# Fourteen changes to an antibody against a Streptomyces lipase-family protein

The target is a GDSL-like lipase/acylhydrolase family protein from Streptomyces, and the sequence used here may be only one domain of it. The binder is an antibody Fv, a VH and VL pair. No measured affinity stands behind anything below: the structures and the binding outcomes are all computed. Residues are numbered sequentially along each chain.

Target: MTAPQADGVPAQLDALDRGTDLVTVTIGGNDIGFSTVLGTCVQLMSGNPGGTPCQTHYTGTGTDRITDAIAETGPKVAQVLRGIHRRAPHARVVVVGYPDLFPDDGVGCTSRSVPLAAGDFAWLRDKEKELNAMLARQARHSGARYVNTYTATVGHDLCKPTGERWIETFAPETPAAPVHPNAAGERAMATAVEGTLAHHGRHH

Starting design (VH, then VL): VH: QVQLVQSGAEVKKPGSSVKVSCKASGYTFSSSAMHWVRQAPGQGLEWIGYILLIDGYTEYNQKFKDKATITADESTNTAYMELSSLRSEDTAVYYCARVYNLEEYWGQGTLVTVSS VL: DIQMTQSPSTLSASVGDRVTITCSASSSVRYVHWYQQKPGKAPKLLIYTTNKLESGVPARFSGSGSGTEFTLTISSLQPDDFATYYCHQSSSNPKTFGQGTKVEVK

Folding the sequences together gives this model.
């Protein structure tokens, strides 16, 4: 059965009702085509492994196409957040940002397990920061809380050694998907969410 | 194991077109770039262009931009290169090459002969 | 376009000889790749990113260089090494190959 691939979030909205107390959501990555961006960067790396072939590809027309896609996604995020408020008008809504996937200092770790060109790490880090900034703005404008999972995960990006990384490489050593949080990463993100929920009454 | 199997030799008249196929196996087709390279008889190698299989983006050597069209069909794991308006100087062996993560695998080559 | 010029175009050598092939780029490139081709066969990658051996390539092959000058060396030529060798740059489009160096039996 191909359920209409409710592109995730609309199907989640159908499960909400007036009794729902809490909604956590992470969105926007599909709308900017993040997995396609990573795949493109991977496919371009061998041509110029020390340079910025992926950044050049996405900026070759004079604008950064991923920055543009992030900007275009803002209204869609706002629409989702409005839909949550309509269906669960008493729920606390929490927009959860993306954790630190790439080195915060921009220093790459090109290898067989991380097949990204050395110069593209800084650009990818910047695109992730732009996505998180857009999500934080949309949460603020919609009366939702934003959970910053990036800061709490700095130092544990996919370039870190086994045991230190909380984000798996393109060749995972744990059950987590490539370039996704492993168990330690998921715990860190959950801790950040819980901290935000506990802080709720203080910020009024 | 990675294999690239190309279509058989073609003999064509000037002004016609030809479509060369490159069927891939042994890897996830959409994870790699596919390049096309030609070699005229007794000559060196010339890069024609590539396709990024993740989304179908193509880039061409400007020399071949009006000559070659690179496509792919994910349902059959096959890349194609069509050459139009063939001239005698287009007589060459045409290769496909899978390029991923500093690894390369080449097809066996397809001889296209253009003669009147 | 970056032109890659190989020297020599043809080289006669005997088994056991040290063979050196040079590749000059018309402007600076970050690295080159080296390929071996035998008649009727597709090119085979030997050396990638200037000095790294592809899997299964014998240690008698080595590469070096930077900027505009690059070298492929075969330390002791074997019967299997009589072939044509190409250098290749892919740092700048269009990607370009040297004209080739044929290594043939003396």
């Amino acid at each position: 059965m191909t359920a209409p691939q409710a592109d995730g979030v609309p199907a989640q909205l159908d499960a909400l009702d007036r009794g729902t107390d809490l909604v956590t959501v992470t969105i926007g990555g599909n709308d900017i085509g993040f997995s396609t961006v990573l795949g493109t960067c991977v496919q371009l790396m061998s041509g110029n492994p020390g340079g910025t072939p992926c950044q050049t590809h996405y900026t070759g027309t004079g604008t950064d196409r991923i920055t543009d896609a992030i900007a275009e996604t803002g209204p869609k995020v706002a629409q989702v957040l409005r839909g949550i408020h309509r269906r669960a008008p008493h729920a606390r809504v929490v927009v959860v940002g993306y954790p630190d996937l790439f080195p915060d200092d921009g220093v790459g770790c090109t290898s067989r397990s991380v097949p990204l060109a050395a110069g593209d790490f800084a650009w990818l880090r910047d695109k992730e920061k732009e996505l998180n900034a857009m999500l934080a703005r949309q949460a603020r404008h919609s009366g939702a809380r934003y959970v910053n999972t990036y800061t709490a995960t700095v130092g544990h990006d996919l370039c870190k050694p086994t045991g230190e990384r909380w984000i798996e490489t393109f060749a995972p050593e744990t059950p987590a998907a490539p370039v996704h949080p492993n168990a330690a990463g998921e715990r860190a993100m959950a801790t950040a969410v819980e901290g935000t929920l506990a802080h709720h009454g203080r910020h009024h | 194991q990675v294999q690239l199997v190309q279509s058989g030799a073609e003999v064509k008249k000037p002004g016609s077109s030809v479509k060369v196929s490159c069927k891939a196996s042994g890897y996830t087709f959409s994870s790699s770039a596919m390049h096309w390279v030609r070699q005229a008889p007794g000559q060196g190698l010339e890069w024609i262009g590539y396709i990024l299989l993740i989304d179908g983006y193509t880039e061409y050597n400007q020399k071949f931009k009006d000559k070659a069209t690179i496509t792919a069909d994910e349902s059959t794991n096959t890349a194609y290169m069509e050459l139009s308006s063939l001239r005698s100087e287009d007589t060459a062996v045409y290769y496909c090459a899978r390029v991923y993560n500093l690894e390369e695998y080449w097809g066996q080559g397809t001889l296209v002969t253009v003669s009147s | 376009d970056i032109q890659m010029t190989q020297s020599p175009s043809t080289l006669s050598a005997s088994v056991g000889d040290r063979v050196t092939i040079t590749c000059s780029a018309s402007s600076s490139v970050r690295y080159v790749h080296w390929y071996q081709q035998k008649p009727g066969k597709a090119p085979k990658l030997l050396i990638y990113t200037t000095n790294k051996l592809e899997s299964g390539v014998p240690a008698r092959f080595s590469g070096s260089g930077s900027g505009t000058e690059f070298t492929l060396t075969i330390s002791s030529l074997q019967p299997d090494d009589f072939a044509t060798y190409y250098c290749h740059q892919s740092s700048s489009n269009p990607k370009t190959f040297g004209q080739g160096t044929k290594v043939e039996v003396k």

In its modelled pose, the starting design sat on a target helix around Q43 to G47, the loop just after it (N48 to G50), and R112 and P115 nearby. In VH, the backbones of S30, S31, L53 and I54 hydrogen-bonded to the target's Q43, while the side chains of L52 and I54 packed around it. The third heavy loop reached further: L102 packed against M45, S46 and P49 of the target, N101 held S46 and R112, and E103 formed a salt bridge with R112. VL covered the other edge. Its R30 and S90 hydrogen-bonded to the backbones of the target's G50 and G47, Y31 packed on P49, and Y48 hydrogen-bonded to R112.

Each trial made one change to the running best, the best design so far.

## Trial 1: VL Y31->H

The change was Y31->H in VL, and predicted binding weakened relative to the running best, which stayed as it was. Y31 lies in the first light-chain loop, where its ring packed on the target's P49. With H31 the model no longer placed the binder with confidence, so no new contacts can be read. A likely reason is that histidine's smaller, more polar ring is a poorer partner for a proline.

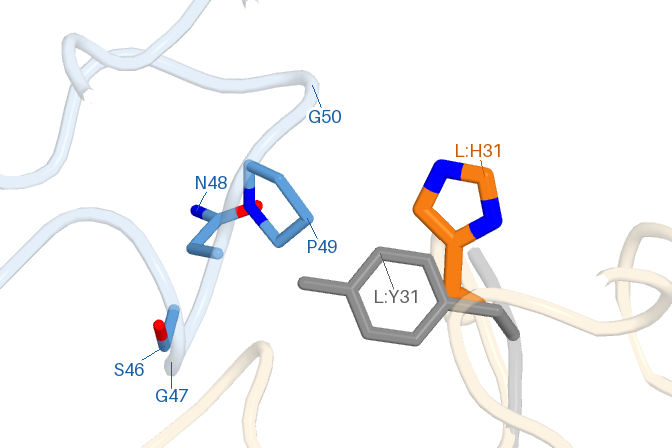
VL Y31->H, with the old side chain in gray, the new one in orange and the target's S46, G47, N48, P49 and G50 in blue. In every panel, a dashed line is a polar contact in that particular model; the discussion ignores those that don't recur across predictions.

## Trial 2: VL S90->N

Binding after S90->N in VL was predicted to be worse than that of the running best, so the change was dropped. S90, in the third light-chain loop, had used its side chain to hydrogen-bond to the backbone of the target's G47. Asparagine can also hydrogen-bond, yet the modelled complex lost its definition. The old contact alone doesn't explain why.

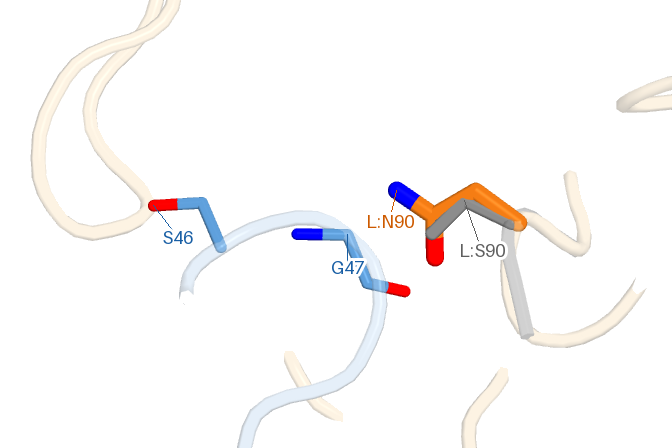
VL S90->N, the variant laid onto the earlier design's pose, with the target's S46 and G47.

## Trial 3: VH D55->M

Computed against the running best, D55->M in VH came out strongly negative for binding, and the running best was kept. D55 sits in the second heavy loop and made only slight contact with the target's T36 and T40. The variant had no reliable pose. Methionine swaps a charged side chain for a greasy one beside two polar threonines, which may have hurt, but such light contact is thin evidence for so large a drop.

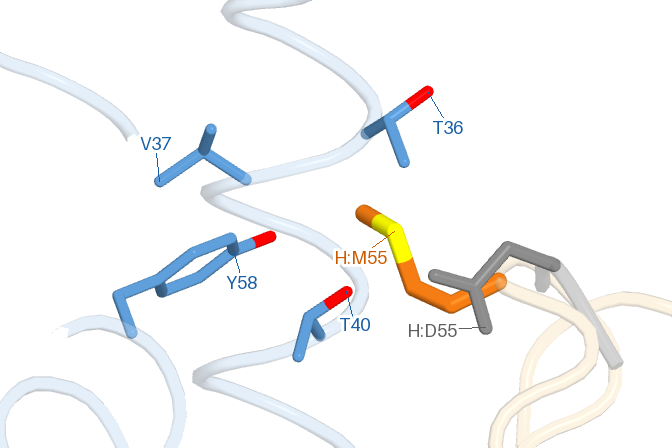
VH D55->M, the variant laid onto the earlier design's pose, with the target's T36, V37, T40 and Y58.

## Trial 4: VL Y48->F

The change was Y48->F in VL, and predicted binding weakened relative to the running best, which carried on unchanged. Y48 is a framework residue, outside the loops, that hydrogen-bonded to the target's R112. Phenylalanine keeps the ring but lacks the hydroxyl, so that bond could not form. Its loss probably contributed, though the model offered no trustworthy pose to confirm it.

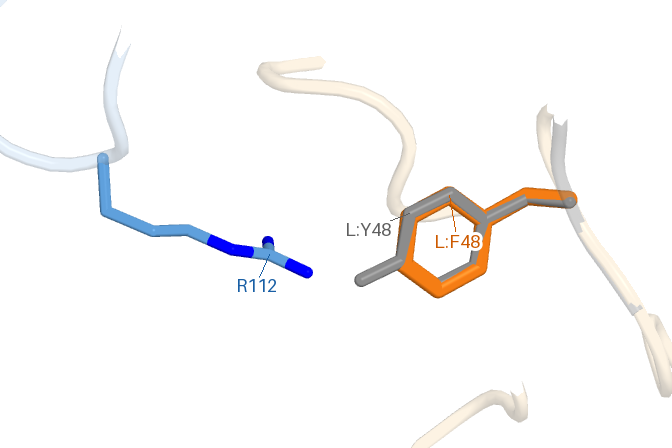
VL Y48->F, the variant laid onto the earlier design's pose, with the target's R112.

## Trial 5: VH A33->S

Binding after A33->S in VH was predicted to be worse than that of the running best, and the change was not kept. A33, in the first heavy loop, only grazed the target's Q43. Serine is nearly as small and adds a hydroxyl, yet the predicted interface became uncertain. The contacts give no clear reason.

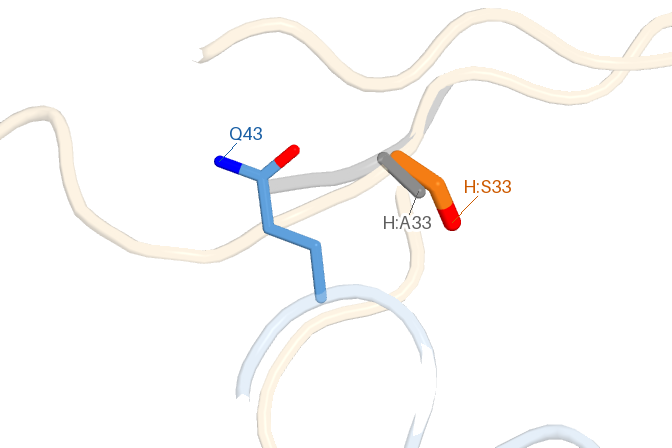
VH A33->S, the variant laid onto the earlier design's pose, with the target's Q43.

## Trial 6: VH S32->R

Computed against the running best, S32->R in VH was strongly negative for binding, and the running best stood. S32 is A33's neighbor and likewise made only light contact with the target's Q43. Arginine put a long, charged side chain where a small one had been, and the model could not settle on a pose. The added bulk may have been hard to accommodate.

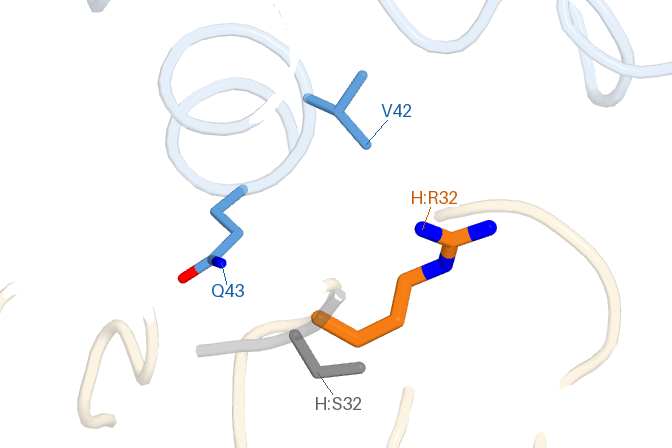
VH S32->R, with the target's V42 and Q43.

## Trial 7: VH E103->D

The change was E103->D in VH, and predicted binding weakened relative to the running best, which was retained. E103, in the third heavy loop, packed on the target's R112 and formed a salt bridge with it. Aspartate carries the same negative charge on a shorter side chain, so it may have reached R112 less well. With no dependable pose for the variant, that remains an inference.

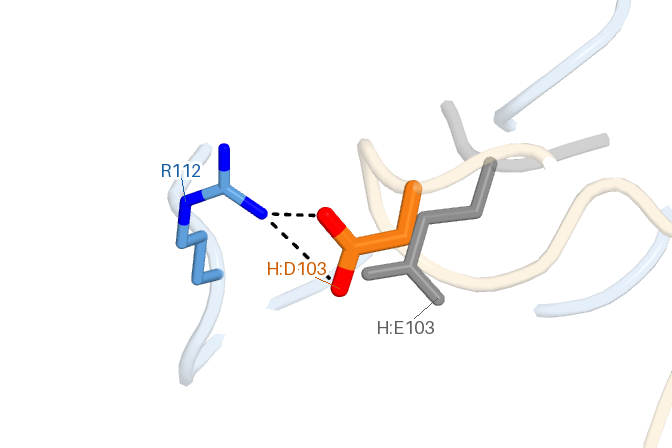
VH E103->D, with the target's R112.

## Trial 8: VH N101->Q

Binding after N101->Q in VH was predicted to be far worse than that of the running best, so the change went no further. N101 was a busy residue. Its backbone hydrogen-bonded to the target's S46 and R112, and its side chain hydrogen-bonded to the backbone of R112 and packed on R112 and P115. Glutamine has the same amide group on a longer side chain, which may have been too long for this spot. The model found no convincing arrangement.

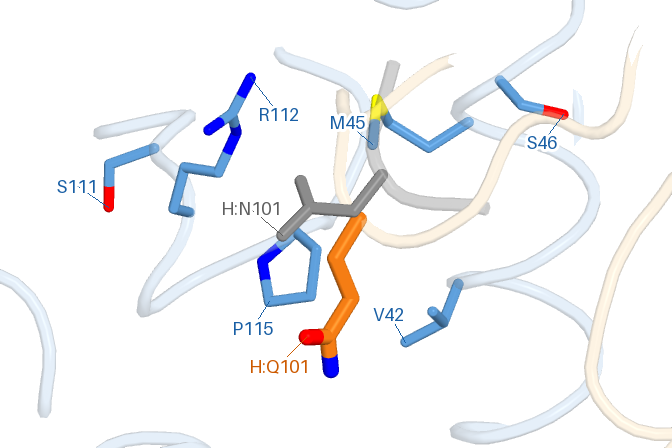
VH N101->Q, with the target's V42, M45, S46, S111, R112 and P115.

## Trial 9: VH I54->R

Computed against the running best, I54->R in VH was positive for binding, and the variant became the new running best. I54, in the second heavy loop, had packed on the target's T36, G39, T40 and Q43. R54 touched fewer residues, but its side chain hydrogen-bonded to Q43 as well as packing on it. A polar partner for a polar glutamine may be part of the gain. Elsewhere in VH, H35 now packed on the target's G47, V99 on S46 and L102 on R112.

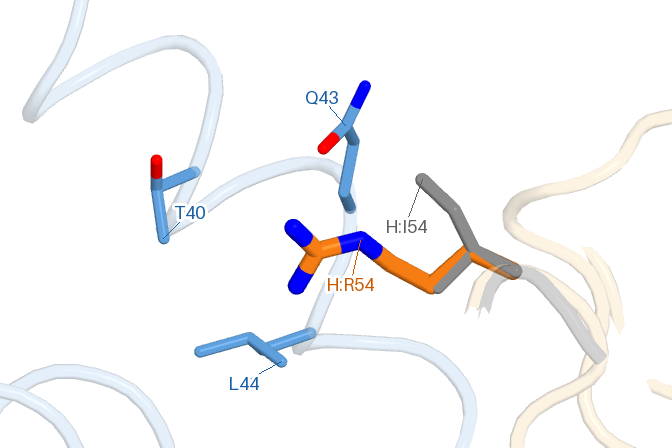
VH I54->R, the old binder laid onto the new pose, with the target's T40, Q43 and L44.

## Trial 10: VL S91->T

The change was S91->T in VL, and predicted binding improved relative to the running best, so T91 was carried forward. This residue of the third light-chain loop brushed the target's G50 and G51 both before and after. The visible difference lay nearby, where VL K95 gained a hydrogen bond to the target's N48. Whether T91 caused that is unclear, and its own contacts don't explain the gain.

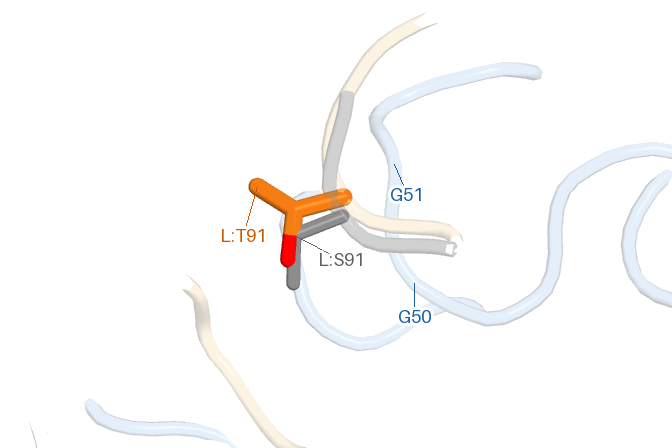
VL S91->T, with the target's G50 and G51.

## Trial 11: VH R54->F

Binding after R54->F in VH was predicted to be far worse than that of the running best, which kept its arginine. R54 had hydrogen-bonded to the target's Q43 and packed on L44. F54 did little more than graze Q43. Phenylalanine's side chain cannot hydrogen-bond as arginine's does, and here it found no packing to make up for that, a plausible source of the loss. VL K95 did come to pack on the target's N48.

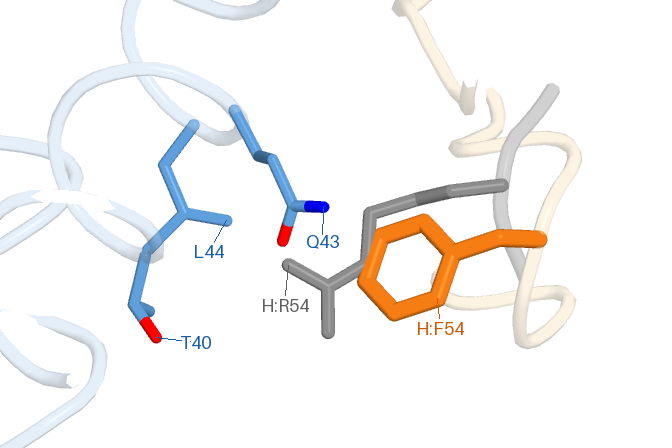
VH R54->F, with the target's T40, Q43 and L44.

## Trial 12: VL S90->D

Computed against the running best, S90->D in VL was positive for binding, and it became the new running best. By now S90 packed on the target's P49, and it hydrogen-bonded to the backbones of G50, through its side chain, and G51, through its own backbone. D90 kept only the bond to G50. Around it, VH L102 gained packing on P49 but lost M45, and VL Y31 lost A118. On contacts alone, this gain is unexplained.

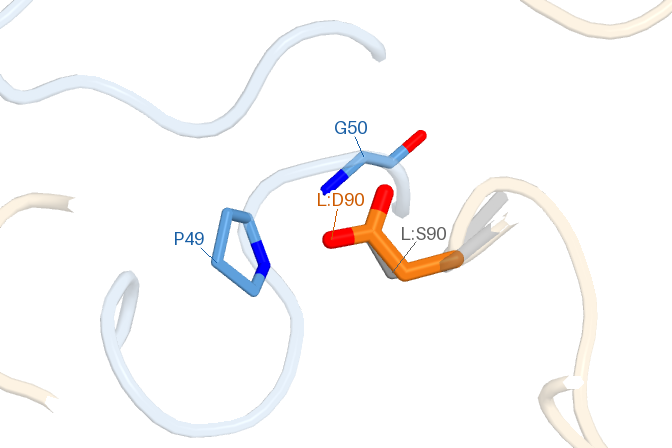
VL S90->D, with the target's P49 and G50.

## Trial 13: VH N101->L

The change was N101->L in VH, and predicted binding was about unchanged relative to the running best, which stayed in place. L101 gave up the side-chain hydrogen bond to the backbone of the target's R112 and the packing on R112. It kept its backbone bond to S46 and its packing on P115, and added packing on V42 and M45. New greasy contacts may have roughly paid for the lost polar one. VL Y31 also packed on A118 again.

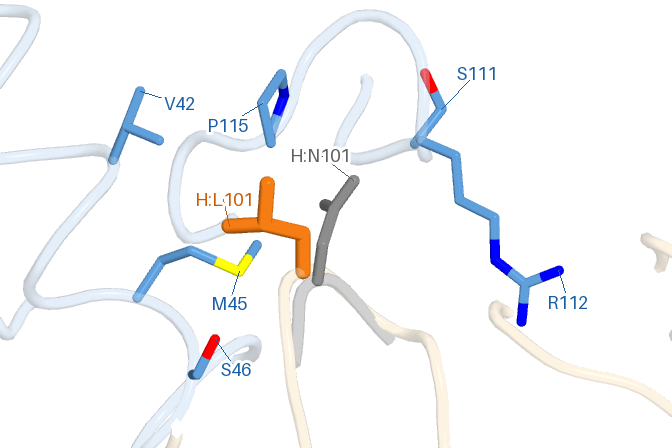
VH N101->L, with the target's V42, M45, S46, S111, R112 and P115.

## Trial 14: VH R54->F, with D90 in VL

Binding after R54->F in VH, now tried alongside D90, was predicted to be about on par with that of the running best, so R54 stayed. The arginine's hydrogen bond to the target's Q43 and its packing on L44 were lost again, but this time F54 packed properly on Q43. That firmer contact may have offset the loss.

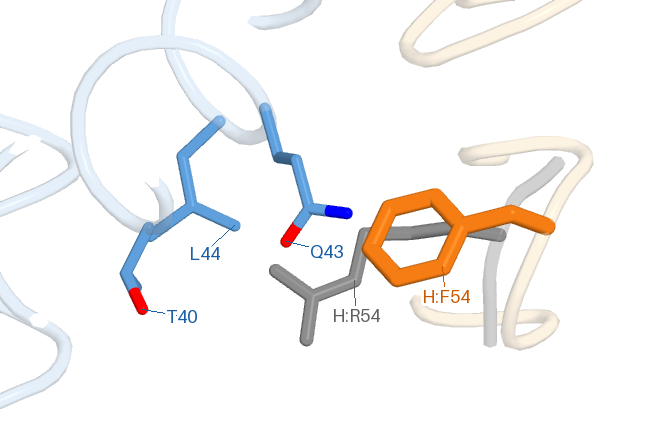
VH R54->F in the later design, with the target's T40, Q43 and L44.

## The final design

The overall best was the design from trial 12, with three changes from the start: I54->R in VH, and S91->T and S90->D in VL. It was predicted to bind far better than the starting design, with a confident modelled interface.

Final design (VH, then VL): VH: QVQLVQSGAEVKKPGSSVKVSCKASGYTFSSSAMHWVRQAPGQGLEWIGYILLRDGYTEYNQKFKDKATITADESTNTAYMELSSLRSEDTAVYYCARVYNLEEYWGQGTLVTVSS VL: DIQMTQSPSTLSASVGDRVTITCSASSSVRYVHWYQQKPGKAPKLLIYTTNKLESGVPARFSGSGSGTEFTLTISSLQPDDFATYYCHQDTSNPKTFGQGTKVEVK

In that model, VH R54 hydrogen-bonded to the target's Q43, and VH H35 to the backbone of S46. N48 had become a hub, hydrogen-bonded by VH Y50 and E59 and by VL N93 and K95. R112 was held by VH N101, L102 and E103, and by VL E54 through a salt bridge.

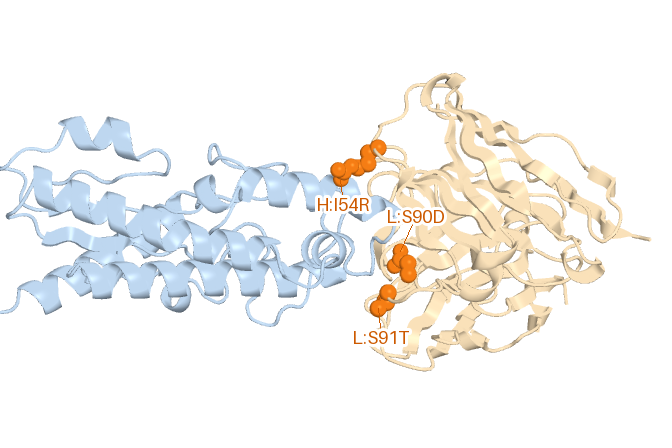
The whole final complex, target in pale blue and binder in pale orange, with the side chains that differ from the start as orange spheres.

## What this target wants from a binder

The predictions favor a binder that meets Q43 with a polar side chain. At VH 54, arginine was expected to beat isoleucine. Phenylalanine ranged from far worse to level with arginine depending on the rest of the design, so an aromatic there is a gamble.

Around the target's R112, they favor glutamate at VH 103 over the shorter aspartate, and tyrosine at VL 48 over phenylalanine, which has no hydroxyl. VH 101 accepted asparagine or leucine about equally, but glutamine was predicted to be far worse, so polarity matters less there than a side chain that fits.

Near P49 and G50, tyrosine at VL 31 looked better than histidine. At VL 90, aspartate helped in a later design while asparagine hurt in the starting one. Those backgrounds differ, so the two results can't be compared directly. Threonine at VL 91 was favored too, for reasons the contacts don't show.

What to avoid, on this evidence, is disturbing VH positions that barely meet the target. Arginine at VH 32, methionine at VH 55 and even serine at VH 33 were all predicted to weaken binding. All three were tried only in the starting design, so the safest reading is to keep S32, A33 and D55 unless a new model argues otherwise.